Nanobody design against formamidopyrimidine-DNA glycosylase

The target is formamidopyrimidine-DNA glycosylase from Anaerovibrio lipolyticus: MGTLYAMPIDELWRISGLSSMGPEPLSDDFTLEYLITGLKKRKGNIKALLLNQQFIGGLGNIYVDECLAIAGIRPERSADSITNEESARLFCAINRVIHEGIEHGGTTFRDYRDGVGQSGTHQFHLYVYGRKSLPCLKCGTPIIKTEVAGRGTHYCPNCQQ

The starting nanobody, numbered sequentially rather than by an antibody scheme: QVQLQESGGGSVQAGGSLKLSCAASGRTDGIYYMGWFRQAPGQDREFVATIDINGRTQYADSVKGRFTISRDNAKNTGYLQMNSLKPEDTAVYYCAATQIRGWDSDNDETYWGQGTQVTVSS

Predicted starting complex, target first:
């Protein structure tokens, strides 16, 4: 019991899971081929997979909804149903959303885990998140909020297929 | 928790103008969207206008060019300038605000005002 509070620094990495995280967007390890290959191997819904930090490090609930909206992909799609063309759009969307997040005060690995709003996050240009019943920015169709993978999930029913 | 107070409703003749205000109070950090909806008797509540924290706006087609939404983030107050009013604009107008308080959890919540009556006479 006492060892949890006095645990040596060299043992913390095993508890934190940092050595088991998937590649982070914008890094050399996160490639389109990695995404395509990883998606084809898995049957779970795409949102659940994107939230899995062992698959892709650094995507939280807001970013996943935004990435899927930009890519035109419904959040409940089976991962192995995502086409190569859809994967290419999703790859670009993931890097774009993360890049924009960093530019506007950045969401870090720690920030996505803590789930705490930051003043910098007010600068993000959200396309679907928190827009239930508001018009889609692209087509005007009201945004739907539902539950996918146990999380509040926002999407445009016209733009995302 | 966020409380919304509308003001500025009333009666006006067709062609006239009104300005609605919506003041947010309480725990107002993270109010990302402010907006207006309206409901006429016997109809569903319909979208009118929204503005995000960065000033990006959207309008329903029926009000575009006549209504202008704005917000003062320092005062947590939204405004709807309604010009060239028509009898069809007669409705109860509801302020809405969506708070987003975290980026890693299901954390958005929408609050509504009690509504303010706008009546436009022929």
């Amino acid at each position: 019991m006492g060892t949890l509070y006095a645990m040596p620094i060299d043992e913390l990495w095993r508890i934190s899971g940092l050595s088991s995280m998937g590649p982070e967007p914008l890094s050399d390890d996160f490639t389109l081929e990695y995404l395509i290959t990883g998606l084809k191997k898995r049957k779970g819904n795409i949102k659940a997979l994107l939230l899995n930090q062992q698959f892709i490090g650094g995507l939280g609930n807001i970013y996943v909804d935004e990435c899927l909206a930009i890519a035109g992909i419904r959040p409940e799609r089976s991962a192995d149903s995502i086409t190569n063309e859809e994967s290419a759009r999703l790859f670009c969307a993931i890097n774009r959303v993360i890049h924009e997040g960093i530019e506007h005060g950045g969401t870090t690995f720690r920030d996505y885990r803590d789930g705490v709003g930051q003043s910098g996050t007010h600068q993000f240009h959200l396309y679907v998140y928190g827009r239930k019943s508001l018009p889609c920015l692209k087509c005007g169709t009201p945004i739907i909020k539902t539950e996918v993978a146990g999380r509040g999930t926002h999407y445009c029913p016209n733009c995302q297929q | 928790q966020v409380q919304l107070q509308e003001s500025g409703g009333g009666s006006v003749q067709a062609g006239g103008s009104l300005k609605l205000s919506c003041a947010a109070s309480g725990r107002t950090d993270g109010i990302y969207y402010m907006g207006w909806f309206r409901q006429a008797p016997g109809q569903d509540r319909e979208f009118v206008a929204t503005i995000d924290i960065n000033g990006r706006t959207q309008y329903a087609d029926s009000v575009k060019g006549r209504f202008t939404i704005s917000r003062d983030n320092a005062k947590n107050t939204g405004y709807l300038q309604m010009n060239s009013l028509k009898p069809e604009d007669t409705a109860v107008y509801y302020c809405a605000a969506t708070q987003i308080r975290g980026w890693d959890s299901d954390n958005d919540e929408t609050y509504w005002g009690q509504g303010t009556q706008v009546t436009v006479s022929s």

All structures and outcomes described here are computed predictions, not laboratory measurements.

Round 1 mutates the binder's Ile53 to Pro and Gln58 to Tyr, both in CDR2, and ranks far worse than the starting design. Ile53 originally rests against target His122, while Gln58 hydrogen-bonds to target Arg131 and the Pro135 backbone and touches Pro135 and Leu137. The variant has no reliable docking arrangement. A rigid tyrosine may be unable to reproduce the amide's bonds, though the two mutations cannot be separated. The starting design remains the current lead.

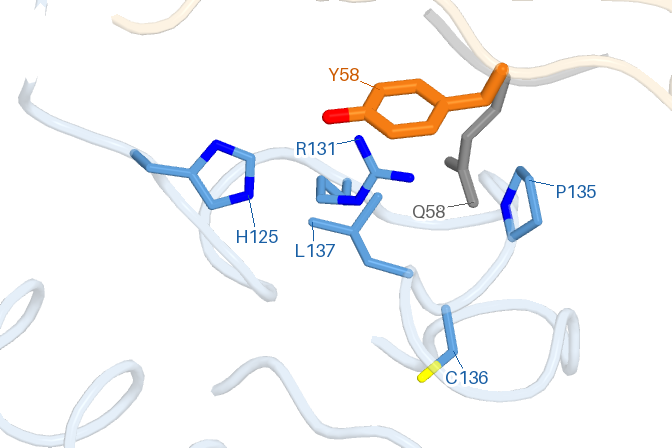
Gln58 to Tyr near target Arg131, Pro135 and Leu137, with the old side chain gray, the new one orange and target residues blue. Throughout, dashed lines are the polar contacts of just the one model drawn; the text counts only contacts that most of the models share.

Round 2 changes Gly30 to Glu in CDR1 and Ser105 to Gly in CDR3, and the ranking is essentially unchanged. Glu30 forms a salt bridge with Arg113 on a target helix, where glycine had no stable contact. Gly105 only grazes target Arg151 and lacks the backbone hydrogen bond that Ser105 makes to target Tyr129. Gain and loss may cancel, and neither mutation is kept.

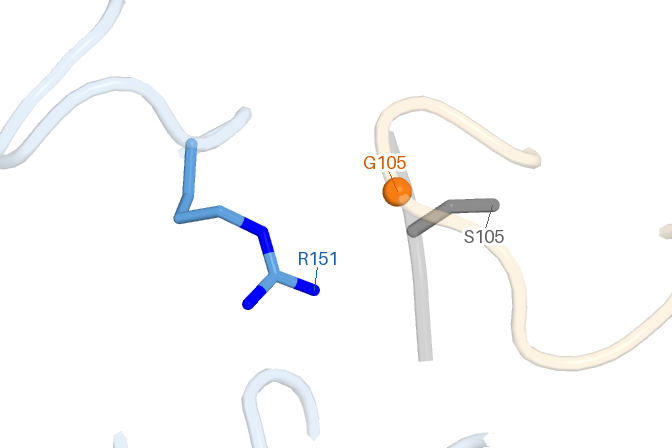
Ser105 to Gly beside target Arg151, with the old binder overlaid on the new pose.

In round 3, Ile31 to His in CDR1 and Asn54 to Tyr in CDR2 make the modelled interface deteriorate sharply. Ile31 has no persistent contact, but Asn54 hydrogen-bonds to the target backbone at His122 and Phe124 and lies against Gln123. A small amide suits such a close approach to a loop's main chain, and a bulky ring probably does not. The variant cannot be placed with confidence and is dropped.

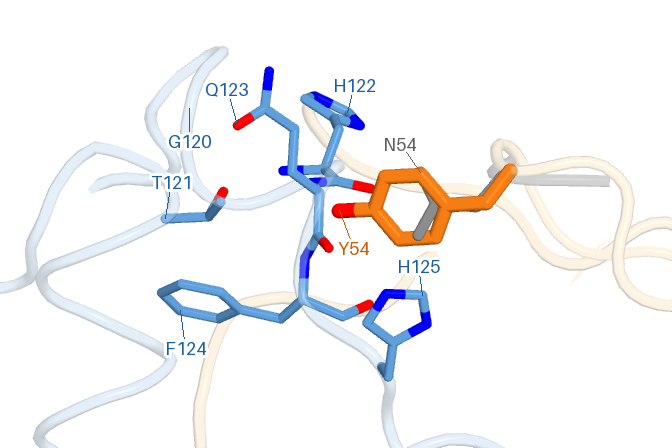
Asn54 to Tyr near target His122, Gln123 and Phe124, overlaid on the earlier pose.

Round 4 combines Asn54 to Ser, Arg56 to Phe, Gln58 to His and Trp103 to Ile, and is far inferior by the score. It alters both hydrogen-bonding amides of CDR2, the arginine lying on target Leu137, and the CDR3 tryptophan that covers target Ile62, Phe124 and Leu126. No dependable pose emerges, and with so much disturbed the cause cannot be assigned. The current lead stands.

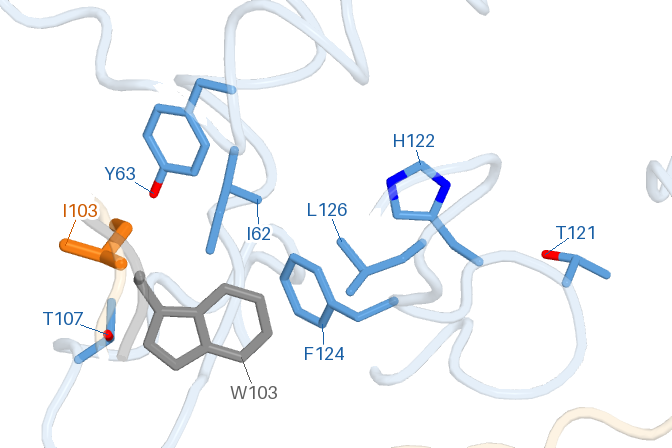
Trp103 to Ile among target Ile62, Phe124 and Leu126.

With Tyr32 to Val in CDR1 and Ile53 to Leu, round 5 ranks better. Tyr32 had touched target His122 and Leu126 and bonded to the Phe124 backbone; the smaller valine simply rests on Phe124, which Leu53 brushes after leaving His122. The binder shifts, bringing framework Phe37 onto target Ser133 and taking Trp103 off Phe124 and Leu126. The contacts alone do not explain the gain, though removing the ring may let the binder settle differently. This variant becomes the current lead.

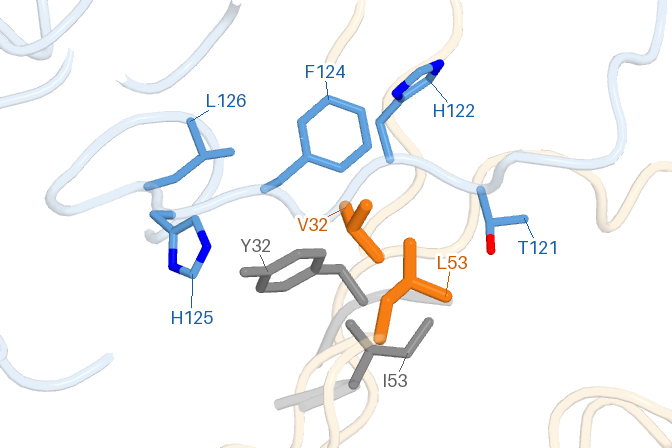
Tyr32 to Val and Ile53 to Leu near target His122, Phe124 and Leu126.

Round 6 tries Tyr33 to Gln in CDR1 with Ile100 to Phe in CDR3 and ranks much worse, so both are discarded. In the current lead, Tyr33 spreads across target Gly130, Arg131 and Leu134, and Ile100 sits against target Tyr129. The variant's placement is uncertain. Glutamine lacks the flat face that covers this stretch, and phenylalanine may crowd Tyr129; either could be responsible.

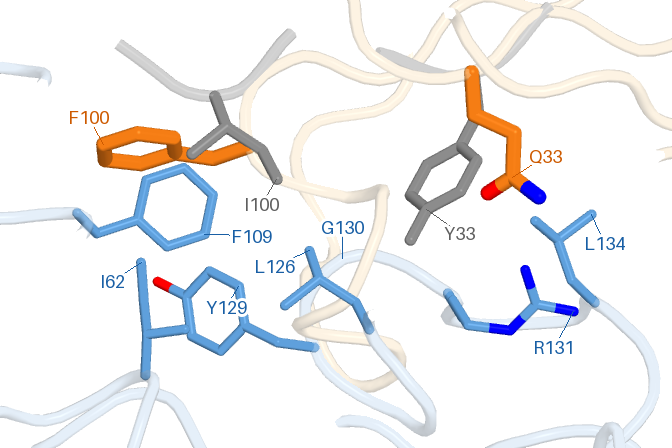
Ile100 to Phe and Tyr33 to Gln near target Tyr129, Gly130, Arg131 and Leu134, overlaid on the earlier pose.

Round 7 makes two conservative CDR3 mutations, Arg101 to Lys and Asp106 to Asn, and comes out about level with the current lead, which is retained. Position 101 gives up only a glancing contact with target Arg113. Asn106 keeps the hydrogen bond to the target's Gly152 backbone but no longer leans on Arg151, and binder Asp108 adds a backbone bond to target Lys145. The charge at 106 appears dispensable in this setting.

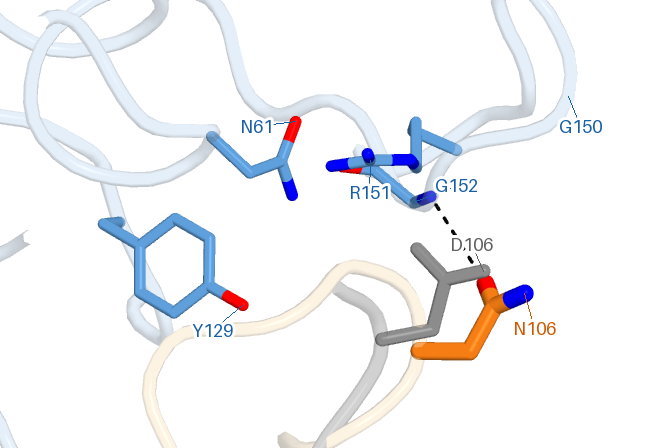
Asp106 to Asn beside target Arg151 and Gly152.

Tyr33 to Val and Asp106 to Ile, in round 8, are expected to reduce affinity greatly and are not adopted. The prediction finds no convincing bound arrangement. Valine is probably too short to span target Gly130, Arg131 and Leu134, and isoleucine has no polar group to offer the Gly152 backbone, something both aspartate and asparagine provide.

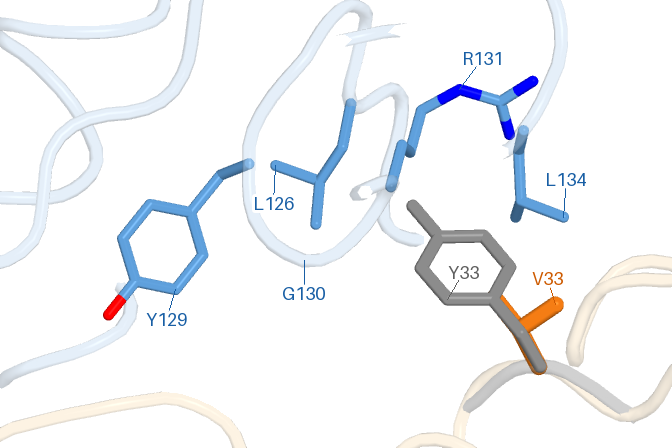
Tyr33 to Val near target Gly130, Arg131 and Leu134, overlaid on the earlier pose.

Round 9 pairs Tyr33 to Met with Asp108 to Trp in CDR3, and the modelled interface deteriorates severely. Asp108 normally forms a salt bridge with target Lys145 and a hydrogen bond with His154, both on strands, while lying against Tyr129 and Gly130. Tryptophan removes the charge and adds bulk, and flexible methionine may be a poor substitute for the ring at 33. With no trustworthy pose, the pair is set aside.

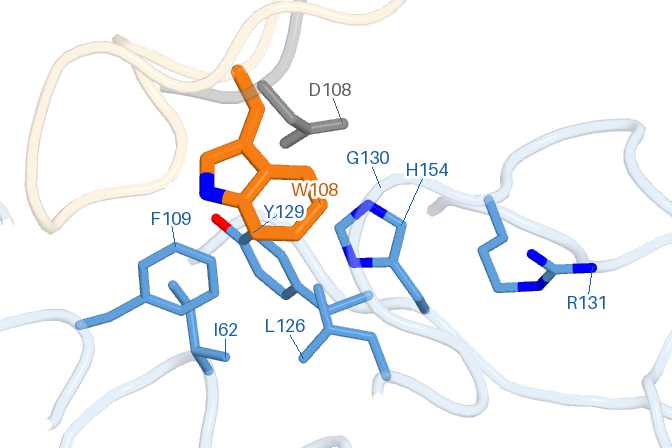
Asp108 to Trp near target Tyr129, Gly130 and His154, overlaid on the earlier pose.

In round 10, Ser105 to Glu and Asp106 to Tyr rank worse, and the current lead holds. Glu105 lies against target Arg151, where serine made only light contact, but forms no salt bridge. Tyr106 loses the bond to the target's Gly152 backbone and merely skims Gly150 to Gly152. That loss plausibly matters, and a new backbone bond from binder Asp108 to target Lys145 does not make up the difference.

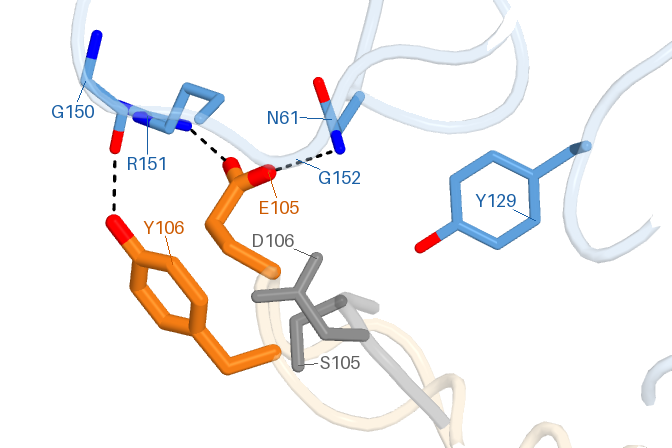
Asp106 to Tyr and Ser105 to Glu near target Gly150, Arg151 and Gly152.

Round 11 changes Arg56 to Leu and Asp104 to Gln and is expected to enhance affinity. Leucine trades the arginine's hydrogen bond to target His125 for packing against both His125 and Leu137, which suits a compact nonpolar side chain. Gln104 makes a backbone bond to target Arg151, where Asp104 had no lasting contact. As the pose moves, binder Asp52 bonds to His125 and binder Asp106 to target Asn61, while Val32 leaves Phe124. Neither mutation can be credited alone, and both enter the current lead.

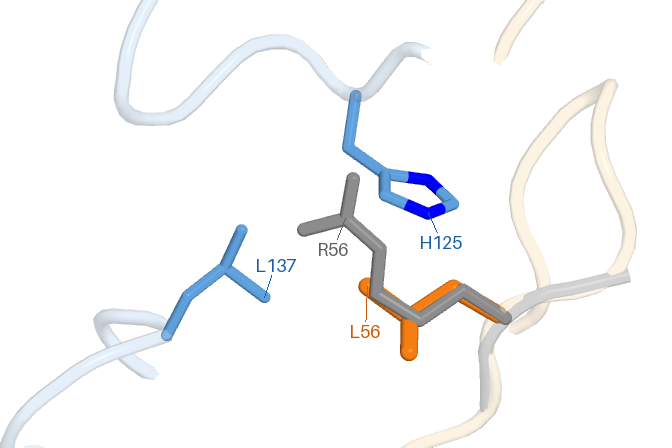
Arg56 to Leu beside target His125 and Leu137, with the old binder overlaid on the new pose.

Round 12, Tyr33 to Leu with Gln58 to Asn, is far inferior by the score and is rejected. Tyr33 in the current lead bonds to the target's Tyr129 backbone as well as covering Gly130, Arg131 and Leu134, and leucine has no hydroxyl to offer. Asparagine keeps the amide at 58 but is one carbon shorter, perhaps too short to bridge target Arg131 and Pro135. The model cannot settle on a pose.

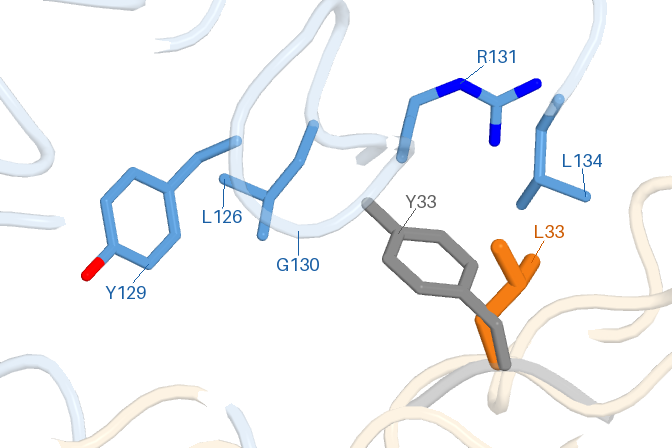
Tyr33 to Leu near target Tyr129, Gly130, Arg131 and Leu134, overlaid on the earlier pose.

Gln104 to Glu and Asp108 to Tyr make up round 13, which ranks far worse and is not carried forward. Glu104 gains a salt bridge with target Arg151 and a backbone bond to Tyr129. Tyr108 still bonds to target His154 but forfeits the Lys145 salt bridge. Binder Leu53 reaches target Arg113, yet Phe37 loses target Ser133, and Phe47 and Thr50 lose Leu134. A likely reading is that the larger, uncharged residue at 108 unseats the binder from that strand.

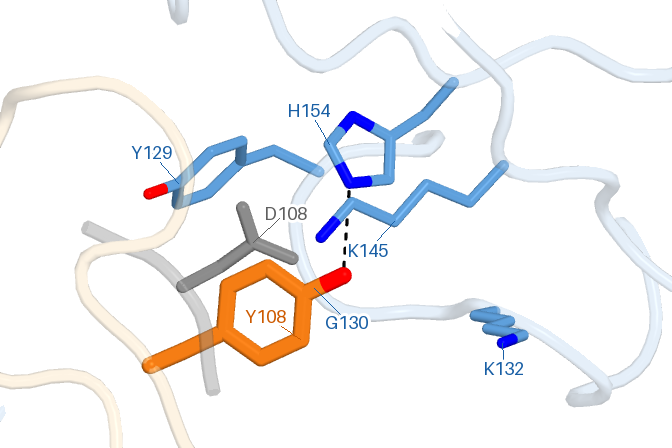
Asp108 to Tyr among target Tyr129, Gly130, Lys145 and His154.

Round 14 introduces Asp29 to Val, Val32 to Phe, Thr50 to Ile and Trp103 to Ser, and the modelled interface deteriorates markedly. Asp29 has no regular partner, but Val32 now touches target Phe109, Thr50 touches Leu134, and Trp103 lies among target Ile62, Ile102, His104, Phe109 and Leu126. Serine would leave that largely nonpolar patch uncovered, and the larger residues at 32 and 50 may crowd their neighbours. No credible pose results, and all four are dropped.

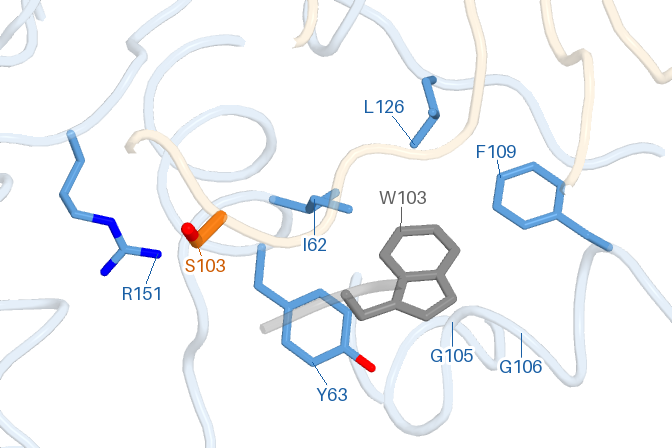
Trp103 to Ser near target Ile62, Phe109 and Leu126, overlaid on the earlier pose.

In round 15, Gln58 to Asp and Trp103 to Arg are predicted to reduce affinity substantially, leaving the current lead in place. Asp58 loses the bonds to target Arg131 and Pro135 and retains only a slight touch on Pro135, so opposite charge alone does not secure the arginine. Arg103 just reaches target Ile62, a poor replacement for the tryptophan's broad packing. The binder moves, detaching Asp52 and Leu56 from target His125 and Asn54 from Phe124.

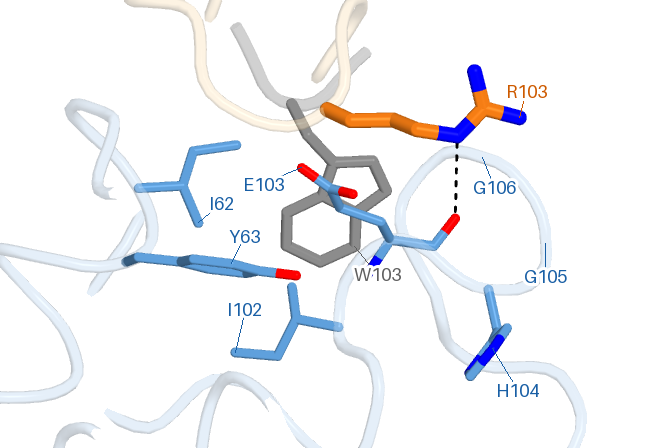
Trp103 to Arg near target Ile62, Ile102 and His104.

Round 16 applies Asn54 to Ser and Gln58 to His, and ranks much worse. These mutations appeared together in round 4, and on the current lead they suffice to leave the pose unresolved. Both new residues are polar, so the bonds to target Phe124, Arg131 and Pro135 seem to need a particular reach and geometry at one or both positions. The amides stay.

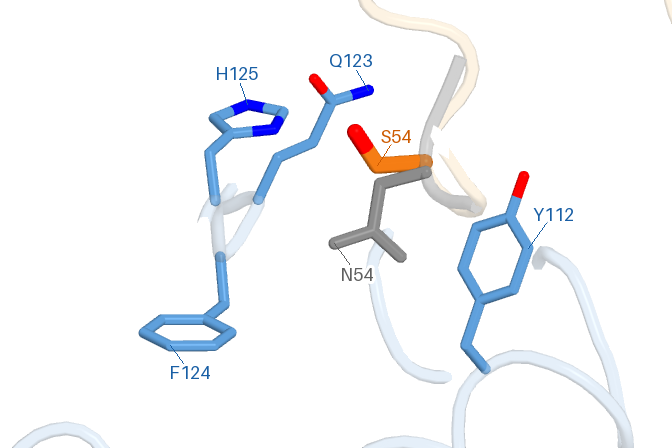
Asn54 to Ser near target Gln123, Phe124 and His125, overlaid on the earlier pose.

Thr50 to Leu with Asn54 to Leu, in round 17, is greatly inferior by the score and is also left behind. Leucine resembles asparagine in size but cannot supply its side-chain bond to the target's Phe124 backbone. At CDR2 position 50 it may be too large for the space threonine fills against target Leu134. Without a reliable pose, both explanations remain tentative.

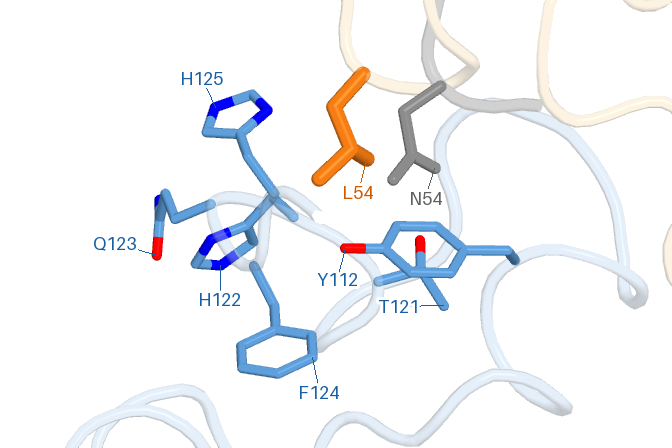
Asn54 to Leu near target Tyr112, Gln123 and Phe124.

Round 18 combines Gly30 to Glu, Leu53 to Pro, Gln104 to Asp and Ser105 to Gly, and the modelled interface improves. Glu30 forms a salt bridge with target Arg113, and Pro53 rests on Tyr112 where leucine touched Phe109. Asp104, the original residue restored, replaces a backbone bond to target Arg151 with a salt bridge and bonds to the Asn61 backbone. Gly105 preserves the backbone bond to target Tyr129.

The pose shifts so that binder Val32 meets target Tyr112 and Arg113 and Asp52 bonds to Tyr112, while Thr98 leaves target Gly130 and Trp103 leaves Ile62. Glu30 and Gly105 were neutral in round 2 and Pro53 belonged to the poorly ranked pair of round 1, which suggests that their value depends on context. All four are carried forward.

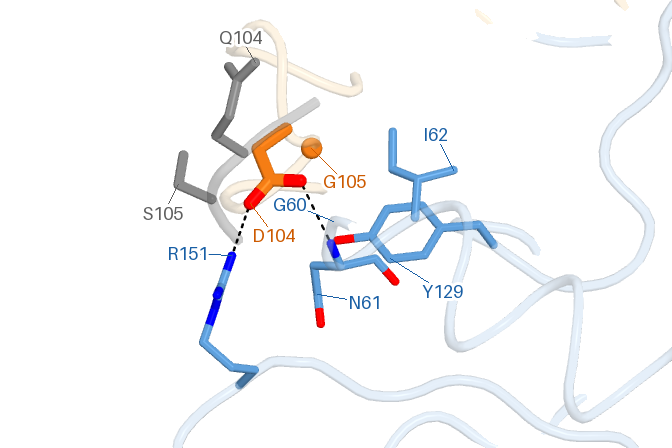
Gln104 to Asp and Ser105 to Gly near target Asn61, Tyr129 and Arg151.

The round 18 design is the best overall, ranking far better than the start with a confidently predicted interface: QVQLQESGGGSVQAGGSLKLSCAASGRTDEIVYMGWFRQAPGQDREFVATIDPNGLTQYADSVKGRFTISRDNAKNTGYLQMNSLKPEDTAVYYCAATQIRGWDGDNDETYWGQGTQVTVSS

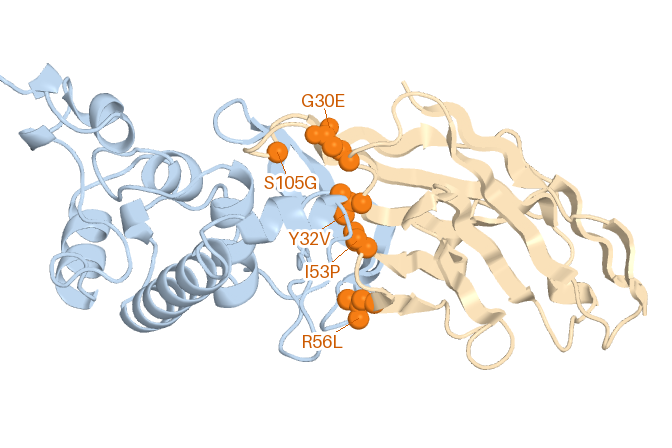
The final complex, with the target pale blue, the binder pale orange and side chains that differ from the start as orange spheres.

The predictions favor a binder that holds the target from Tyr129 to Leu137 with an aromatic Tyr33, a long amide at Gln58, and Phe37, Phe47 and a small Thr50 against Leu134. Asn54 supplies a short amide for the target's Phe124 backbone, and a nonpolar Leu56 fits against His125 and Leu137. Compact Val32 and Pro53, with the hydrogen-bonding Asp52, engage the helix at Tyr112, while Ile100 lies on target Phe109 and Tyr129. Acidic binder residues meet the surrounding positive charges: Glu30 pairs with Arg113, Asp104 with Arg151 and Asp108 with Lys145.

The predictions disfavor replacing Tyr33, Asn54 or Gln58, enlarging Thr50, or putting bulky residues at 106 or 108. Every variant replacing Trp103 also ranks far worse, although that residue has no steady contact in the final model. Because mutations always came in groups, these preferences are inferred from recurring patterns. An added salt bridge is not sufficient by itself, and the modelled gains all come in designs that keep Tyr33, Asn54, Gln58 and Asp108.